Shaping a nanobody against a bacterial WYL domain-containing protein

An alanine on an exposed helix, with only a methyl group for a side chain, lets a binder come close to the backbone of this bacterial WYL domain-containing protein. Charged residues surround it, and a strand and several loops complete the site. The binder is a 116-residue nanobody, numbered sequentially along its chain rather than by an antibody scheme. None of the binders has been made or assayed, so all structures and binding effects are predictions.

Target: MQRQALPPDFEETRDTTAQDLESVPDINLDAVHMLERCMAEYHIAEVDYAEPDDRPATIRIRPAFIRTSKARNLVAWGFPVGADHWIDLRLDRIRDVRDTGEVFQPRW

Starting nanobody: QVQLVESGGGLVRTGGSLRLSCAASGSSTILLAAKWYRQAPGLQREWIATIFLNGDTKYASSVEGRFTGSRENEETVYLYLNNLEPEDTAVYYCEVLLLFSPGFYWGQGTQVTVSS

The predicted pose of the binder on its target:
Amino acid sequence: MQRQALPPDFEETRDTTAQDLESVPDINLDAVHMLERCMAEYHIAEVDYAEPDDRPATIRIRPAFIRTSKARNLVAWGFPVGADHWIDLRLDRIRDVRDTGEVFQPRW
Amino acid sequence: QVQLVESGGGLVRTGGSLRLSCAASGSSTILLAAKWYRQAPGLQREWIATIFLNGDTKYASSVEGRFTGSRENEETVYLYLNNLEPEDTAVYYCEVLLLFSPGFYWGQGTQVTVSS
């Protein structure tokens, strides 16, 4: 099993604190908590996401961790199902999260 | 960098109790989850408990009702082992996941020995 490299700019992004999560008014906290649960259990999450043009999408992802991006947005990093590269999802664009119960092995 | 220290093991008689602890140190060490495992000689490692960020807990059926996990703070969790039996003899390991970093960390383990 090969470990994947960390996401681009990992070392350059600001560390996130618990207070950052609690202070963002546009975040659906129930969805973020479900995503955190999926991260902890190594479960694939199904995420309803608003694309930048507000187009709805459903994304199946292997979620890994949360960070503050260079643009100062809170993002969740993970690997989409079927992909071998990192993506980030802005927490304020996450509309819903469902735990699929499917177990994955982390590649990080 | 993150360091993980497990402690609290020891020798105890059947029916006794122990408190295991798992503490992480380093920058940005908010535990997303702490997962307790144990491994007896010659057996496979067995998951026994998970303590989540919000304090929720899950247990394997083999220990439910006897073991209790709790979150002390963002970096430290405890596992209370009650009504111990000789079959609980094992090295107990804590695997931690961090909220703000990928990957997981293990300690060296702490030995629990339960005598008749």

That alanine is the target's A40. The binder's L32, F52 and L97 pack around it, and K35 hydrogen-bonds to its backbone. In CDR2, D56 and K58 form salt bridges with the target's R37 and E41. In CDR3, L99 pairs backbones with the target's I66, F100 lies against T16, T17, L21 and I66, and P102 nestles among L6, F10, F65 and W108. Each step makes several swaps in the parent sequence, meaning the best binder so far.

The first step, L97A+F100L, ranks far worse than the start. In the parent sequence, L97 covers the target's A40 and Y42, while F100 combines broad packing with a backbone hydrogen bond to R67. Both swaps remove hydrophobic bulk, but the variant cannot be placed reliably, so its contacts are unknown.

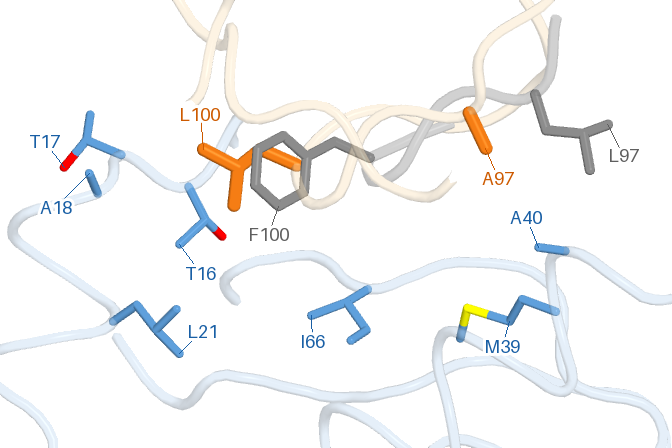
F100L and L97A near the target's T16, L21, A40 and I66, with old side chains gray, new ones orange and target residues blue. Dashes in these pictures mark polar contacts in a single prediction; a bond that most other predictions lack is treated as absent in the text.

F52Y+L53F+L97G is a much poorer predicted binder, again without a dependable pose. The binder's F52 spans the target's R37, A40 and E41, whereas L53 only grazes E36. Glycine at 97 removes the side chain covering A40 and Y42, which may matter, though the two aromatic swaps could contribute.

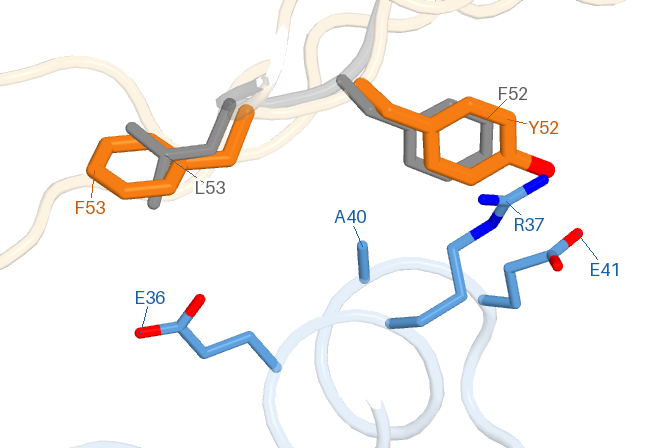
F52Y and L53F laid onto the parent's pose, beside the target's E36, R37, A40 and E41.

With E95A+L99K+F100Y, the modelled interaction gets far weaker and no clear complex emerges. The binder's E95 hardly reaches the target's Y42, but L99 packs on E36 and I66. Lysine brings a charge to that nonpolar contact, and tyrosine adds a hydroxyl near L21; either could be costly to bury.

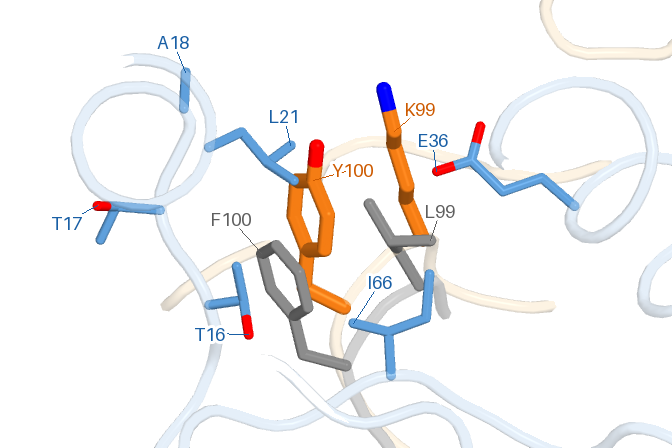
F100Y and L99K near the target's T16, L21, E36 and I66.

S28N+N54S+F100V ranks better and becomes the parent sequence. Where S28 only brushed the target's D15, the longer N28 packs on it and hydrogen-bonds to the backbone of T16. S54 meets the target's H33, whereas N54 had no steady partner. V100 keeps the backbone bond to R67, but its packing narrows to D15 and T16.

Neighbouring binder residues adjust: L99 trades the target's E36 for T16 and L21, I30 moves from A18 to T17, and P102 leaves F10. The smaller valine may let L99 take over some of the ring's space, though no swap can be credited alone.

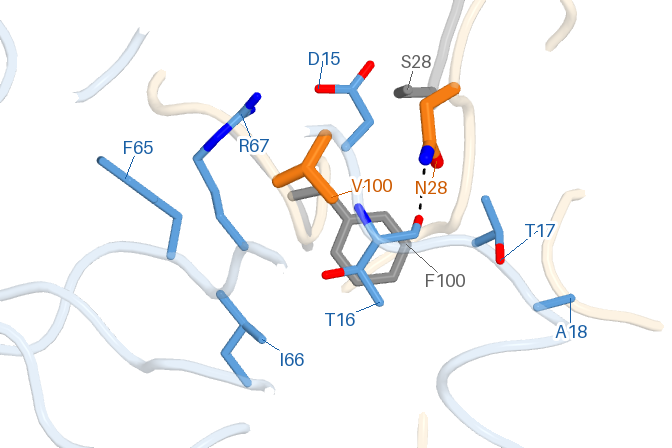
F100V and S28N with the target's D15, T16, T17, I66 and R67.

I30K+L53F brings a large predicted loss. In the parent sequence, I30 rests on the target's T17 and L53 on E36. A flexible cation and a rigid ring may fit these spots less well than branched aliphatic chains, but there is no trustworthy pose to check.

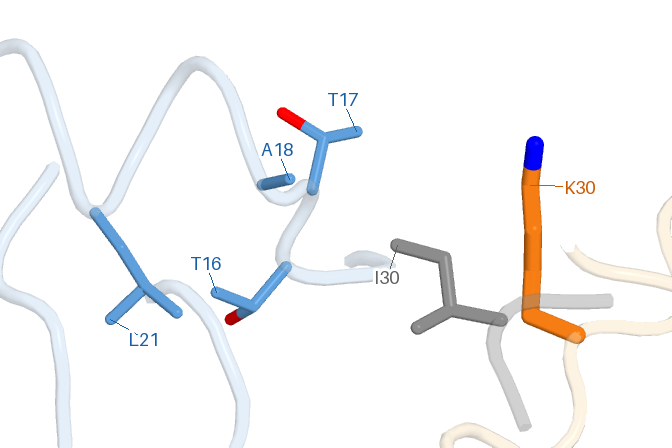
I30K beside the target's T16, T17, A18 and L21.

I30N+D56G is expected to hurt badly, and its placement is uncertain. Asparagine makes the contact with the target's T17 polar, while glycine removes the carboxylate that pairs with R37. Either change could account for the result.

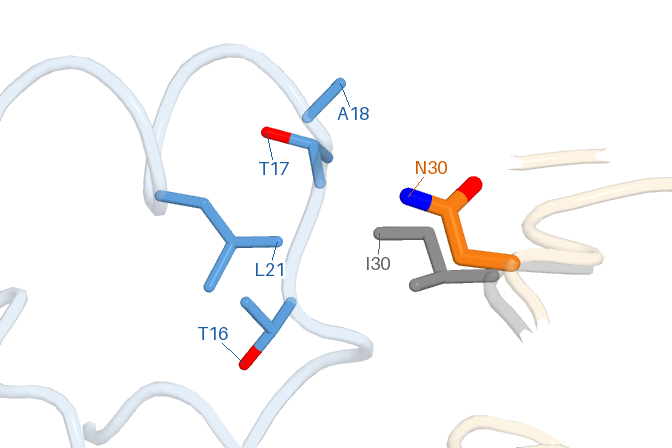
I30N laid onto the parent's pose, near the target's T16, T17, A18 and L21.

The step S101Y+P102A ranks much worse and yields no convincing arrangement. The binder's S101 only skims the target's F65, but P102 packs against L6, F65 and W108. Proline stacks well on aromatic rings and restrains a loop, so alanine plausibly sacrifices both packing and shape, while tyrosine adds bulk next door.

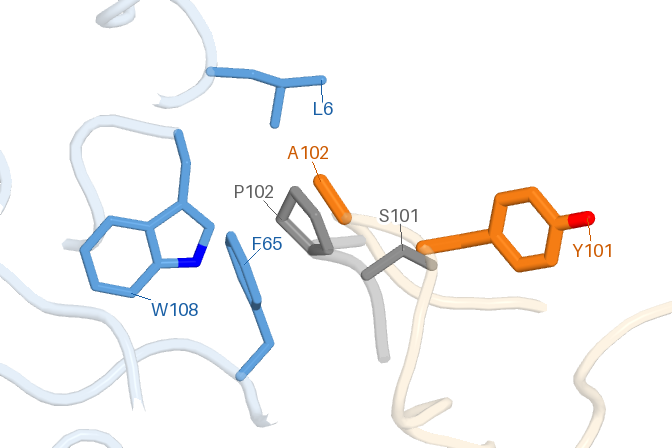
P102A and S101Y laid onto the parent's pose, with the target's L6, F65 and W108.

For A33P+L53M, the predicted loss is large and the binding mode unresolved. The binder's A33 scarcely meets the target's A40, so its own contact explains little. Proline could distort the backbone between L32 and K35, both of which engage A40, and methionine puts a more flexible chain where L53 packs on E36.

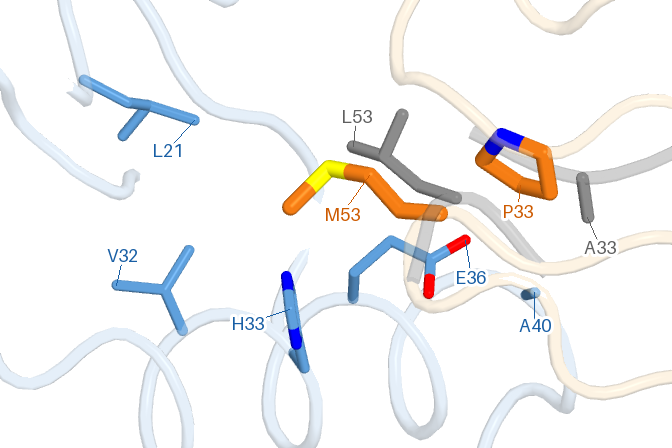
L53M and A33P near the target's H33, E36 and A40.

V100H+G103S makes the modelled interaction stronger, and both swaps are carried forward. Like valine, H100 packs on the target's D15 and bonds through its backbone to R67. It gives up packing on T16 but adds a hydrogen bond to D15, a natural partner for an imidazole. Position 103 goes from grazing W108 to no lasting contact, while N28 stops packing on D15 and L99 leaves L21. The new hydrogen bond is the likeliest explanation, although serine could influence the loop's shape.

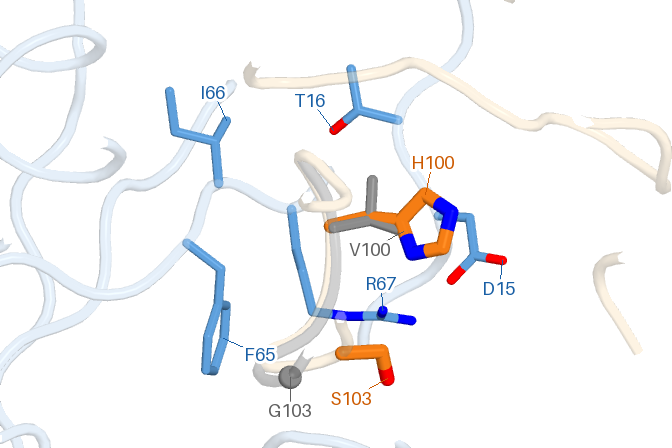
V100H and G103S with the target's D15, T16, F65 and R67.

A33S+H100V is a far poorer predicted binder than this new parent sequence. The pose shifts, and S33 hydrogen-bonds to the target's E36. V100 now packs on F10, without histidine's bonds to D15 and R67. The binder's I30 and L53 gain packing, but L32 leaves the target's M39 and A40, and L99 leaves T16. New hydrogen bonds apparently do not repay the disruption of established contacts.

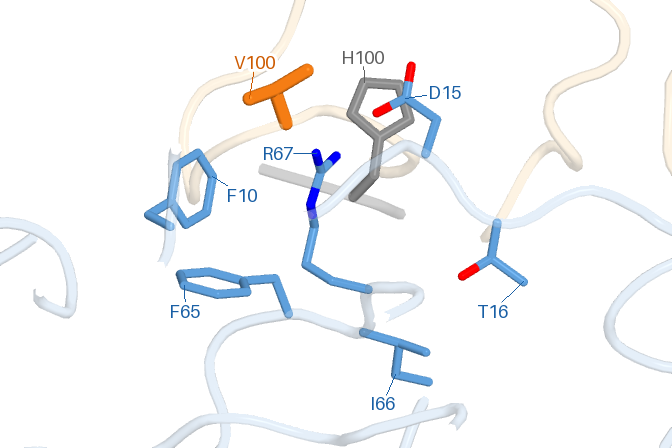
H100V among the target's F10, D15, T16 and R67.

The modelled interaction becomes much weaker with L32R+P102Y, which has no well-defined pose. Arginine might seem suited to the target's E36, but L32 also packs on the nonpolar M39 and A40. Tyrosine, meanwhile, may be too large for the space proline fills among L6, F65 and W108.

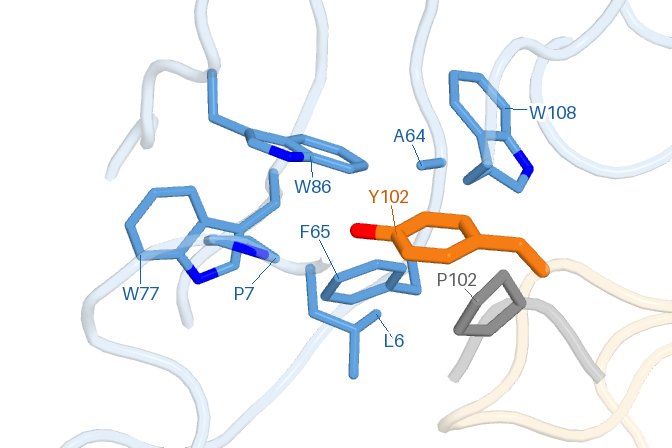
P102Y laid onto the parent's pose, near the target's L6, F65, W86 and W108.

A33S+H100V+P102E ranks far below the parent sequence. The first two swaps already fared poorly together, and with P102E added even a credible pose disappears. This suggests that a carboxylate is ill suited to the target's hydrophobic L6, F65 and W108, or that the loop needs proline's rigidity.

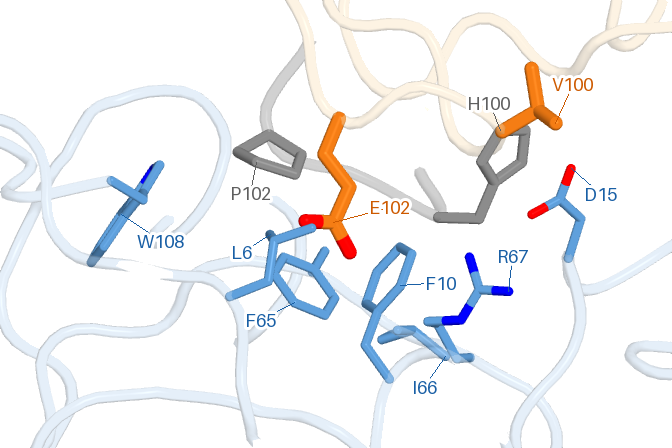
P102E and H100V laid onto the parent's pose, with the target's L6, D15, F65, R67 and W108.

F52Y+S54A+L99F produces a large predicted loss. Y52 keeps its packing and adds a hydrogen bond to the target's E41, and A54 still meets H33. F99 retains its contacts with T16 and I66 and also reaches L21. Elsewhere, the binder's N28 regains D15 and its framework residue E74 leaves the target's A18. These mostly preserved contacts do not explain the outcome.

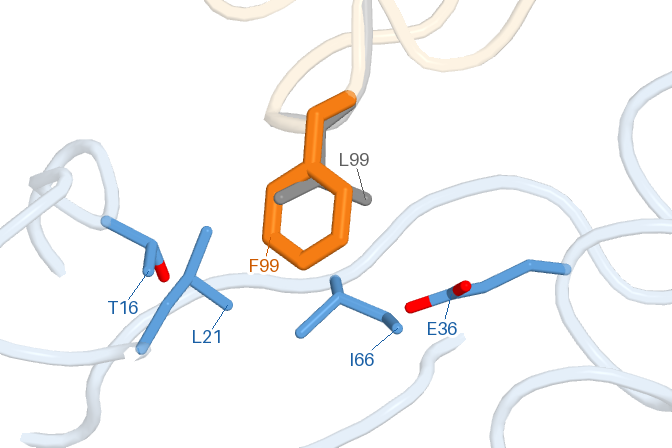
L99F beside the target's T16, L21, E36 and I66.

I30T+K58R+H100I is expected to hurt severely, and the binder finds no reliable position. Threonine offers the target's T17 less nonpolar surface, and isoleucine's side chain cannot hydrogen-bond to D15. Arginine keeps the charge with which K58 pairs with E41, but changes its geometry. Their separate costs are unknown.

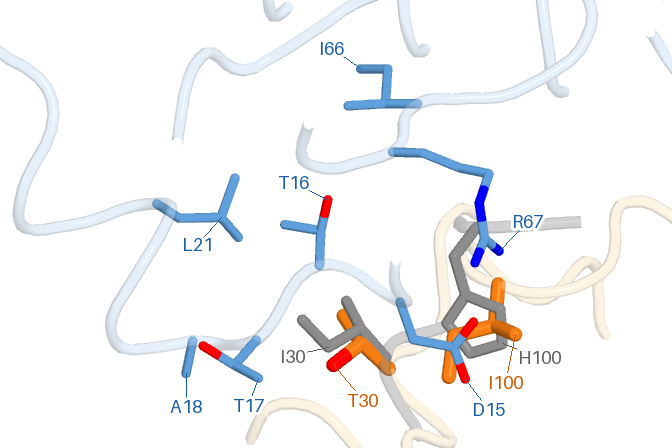
H100I and I30T laid onto the parent's pose, near the target's D15, T17, A18 and R67.

With L99I+H100E, the design ranks far worse. I99 keeps the backbone pairing with the target's I66 and adds packing on L21. E100, however, sets a negative charge beside D15 and loses the hydrogen bonds to D15 and R67. Despite some gains around the target's A18 and E36, the binder's L32 leaves M39 and A40, and P102 leaves L6. Charge repulsion is a plausible cause of this rearrangement.

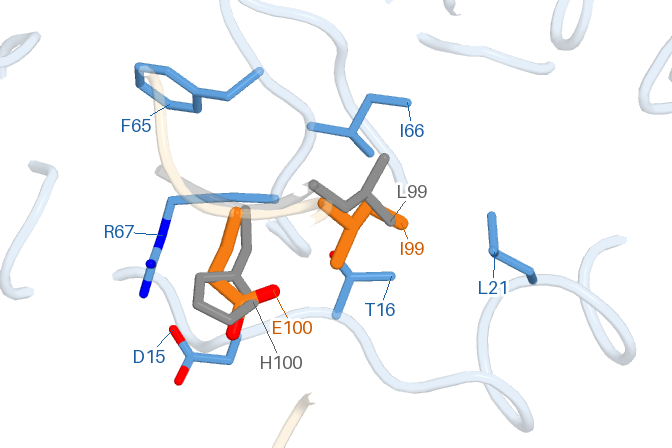
H100E and L99I with the target's D15, L21, I66 and R67.

D56Y+L97Q gives a much weaker modelled interaction and no settled pose. Tyrosine cannot reproduce the salt bridge from D56 to the target's R37, and glutamine puts a polar amide where L97 covers the methyl group of A40. Both may contribute.

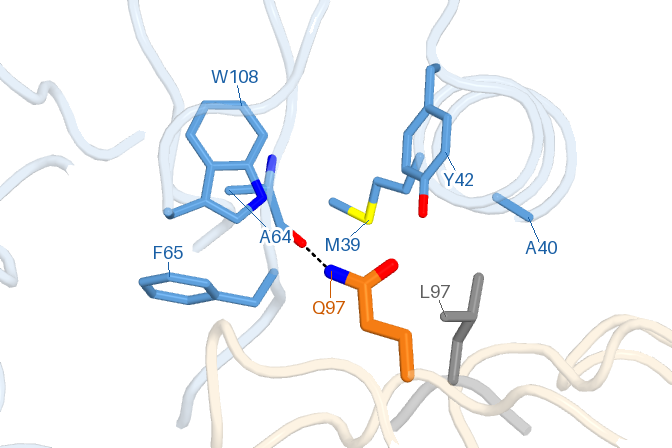
L97Q near the target's M39, A40, Y42 and F65.

The best design carries S28N+N54S+F100H+G103S relative to the start. It is a far better predicted binder, although confidence in its interface is only moderate.

Final nanobody: QVQLVESGGGLVRTGGSLRLSCAASGSNTILLAAKWYRQAPGLQREWIATIFLSGDTKYASSVEGRFTGSRENEETVYLYLNNLEPEDTAVYYCEVLLLHSPSFYWGQGTQVTVSS

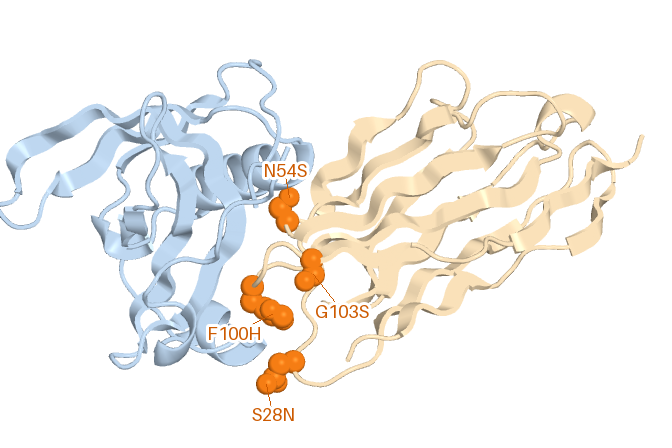
The final complex, with the target pale blue, the binder pale orange and side chains that differ from the start as orange spheres.

The predictions favor hydrophobic cover for the target's A40, supplied by the binder's L32, F52 and L97, with K35 bonding to its backbone. Alongside, they favor complementary charges: aspartate at binder position 56 for the target's R37, and lysine at 58 for E41. Aliphatic I30 and L53 rest on the target's T17 and E36, and a small S54 meets H33. In CDR3, the preferred pattern is leucine at 99 pairing with the target's I66, histidine at 100 bonding to D15 and R67, and proline at 102 against L6, F65 and W108.

The predictions argue against an acid beside the target's D15, against shrinking L97 or making it polar, and against replacing P102, removing the charge at 56 or putting charges into the hydrophobic contacts. Extra bulk or an added hydrogen bond is no assurance of a predicted gain. Because the swaps come in groups, these preferences are firmer as a pattern than at any single position.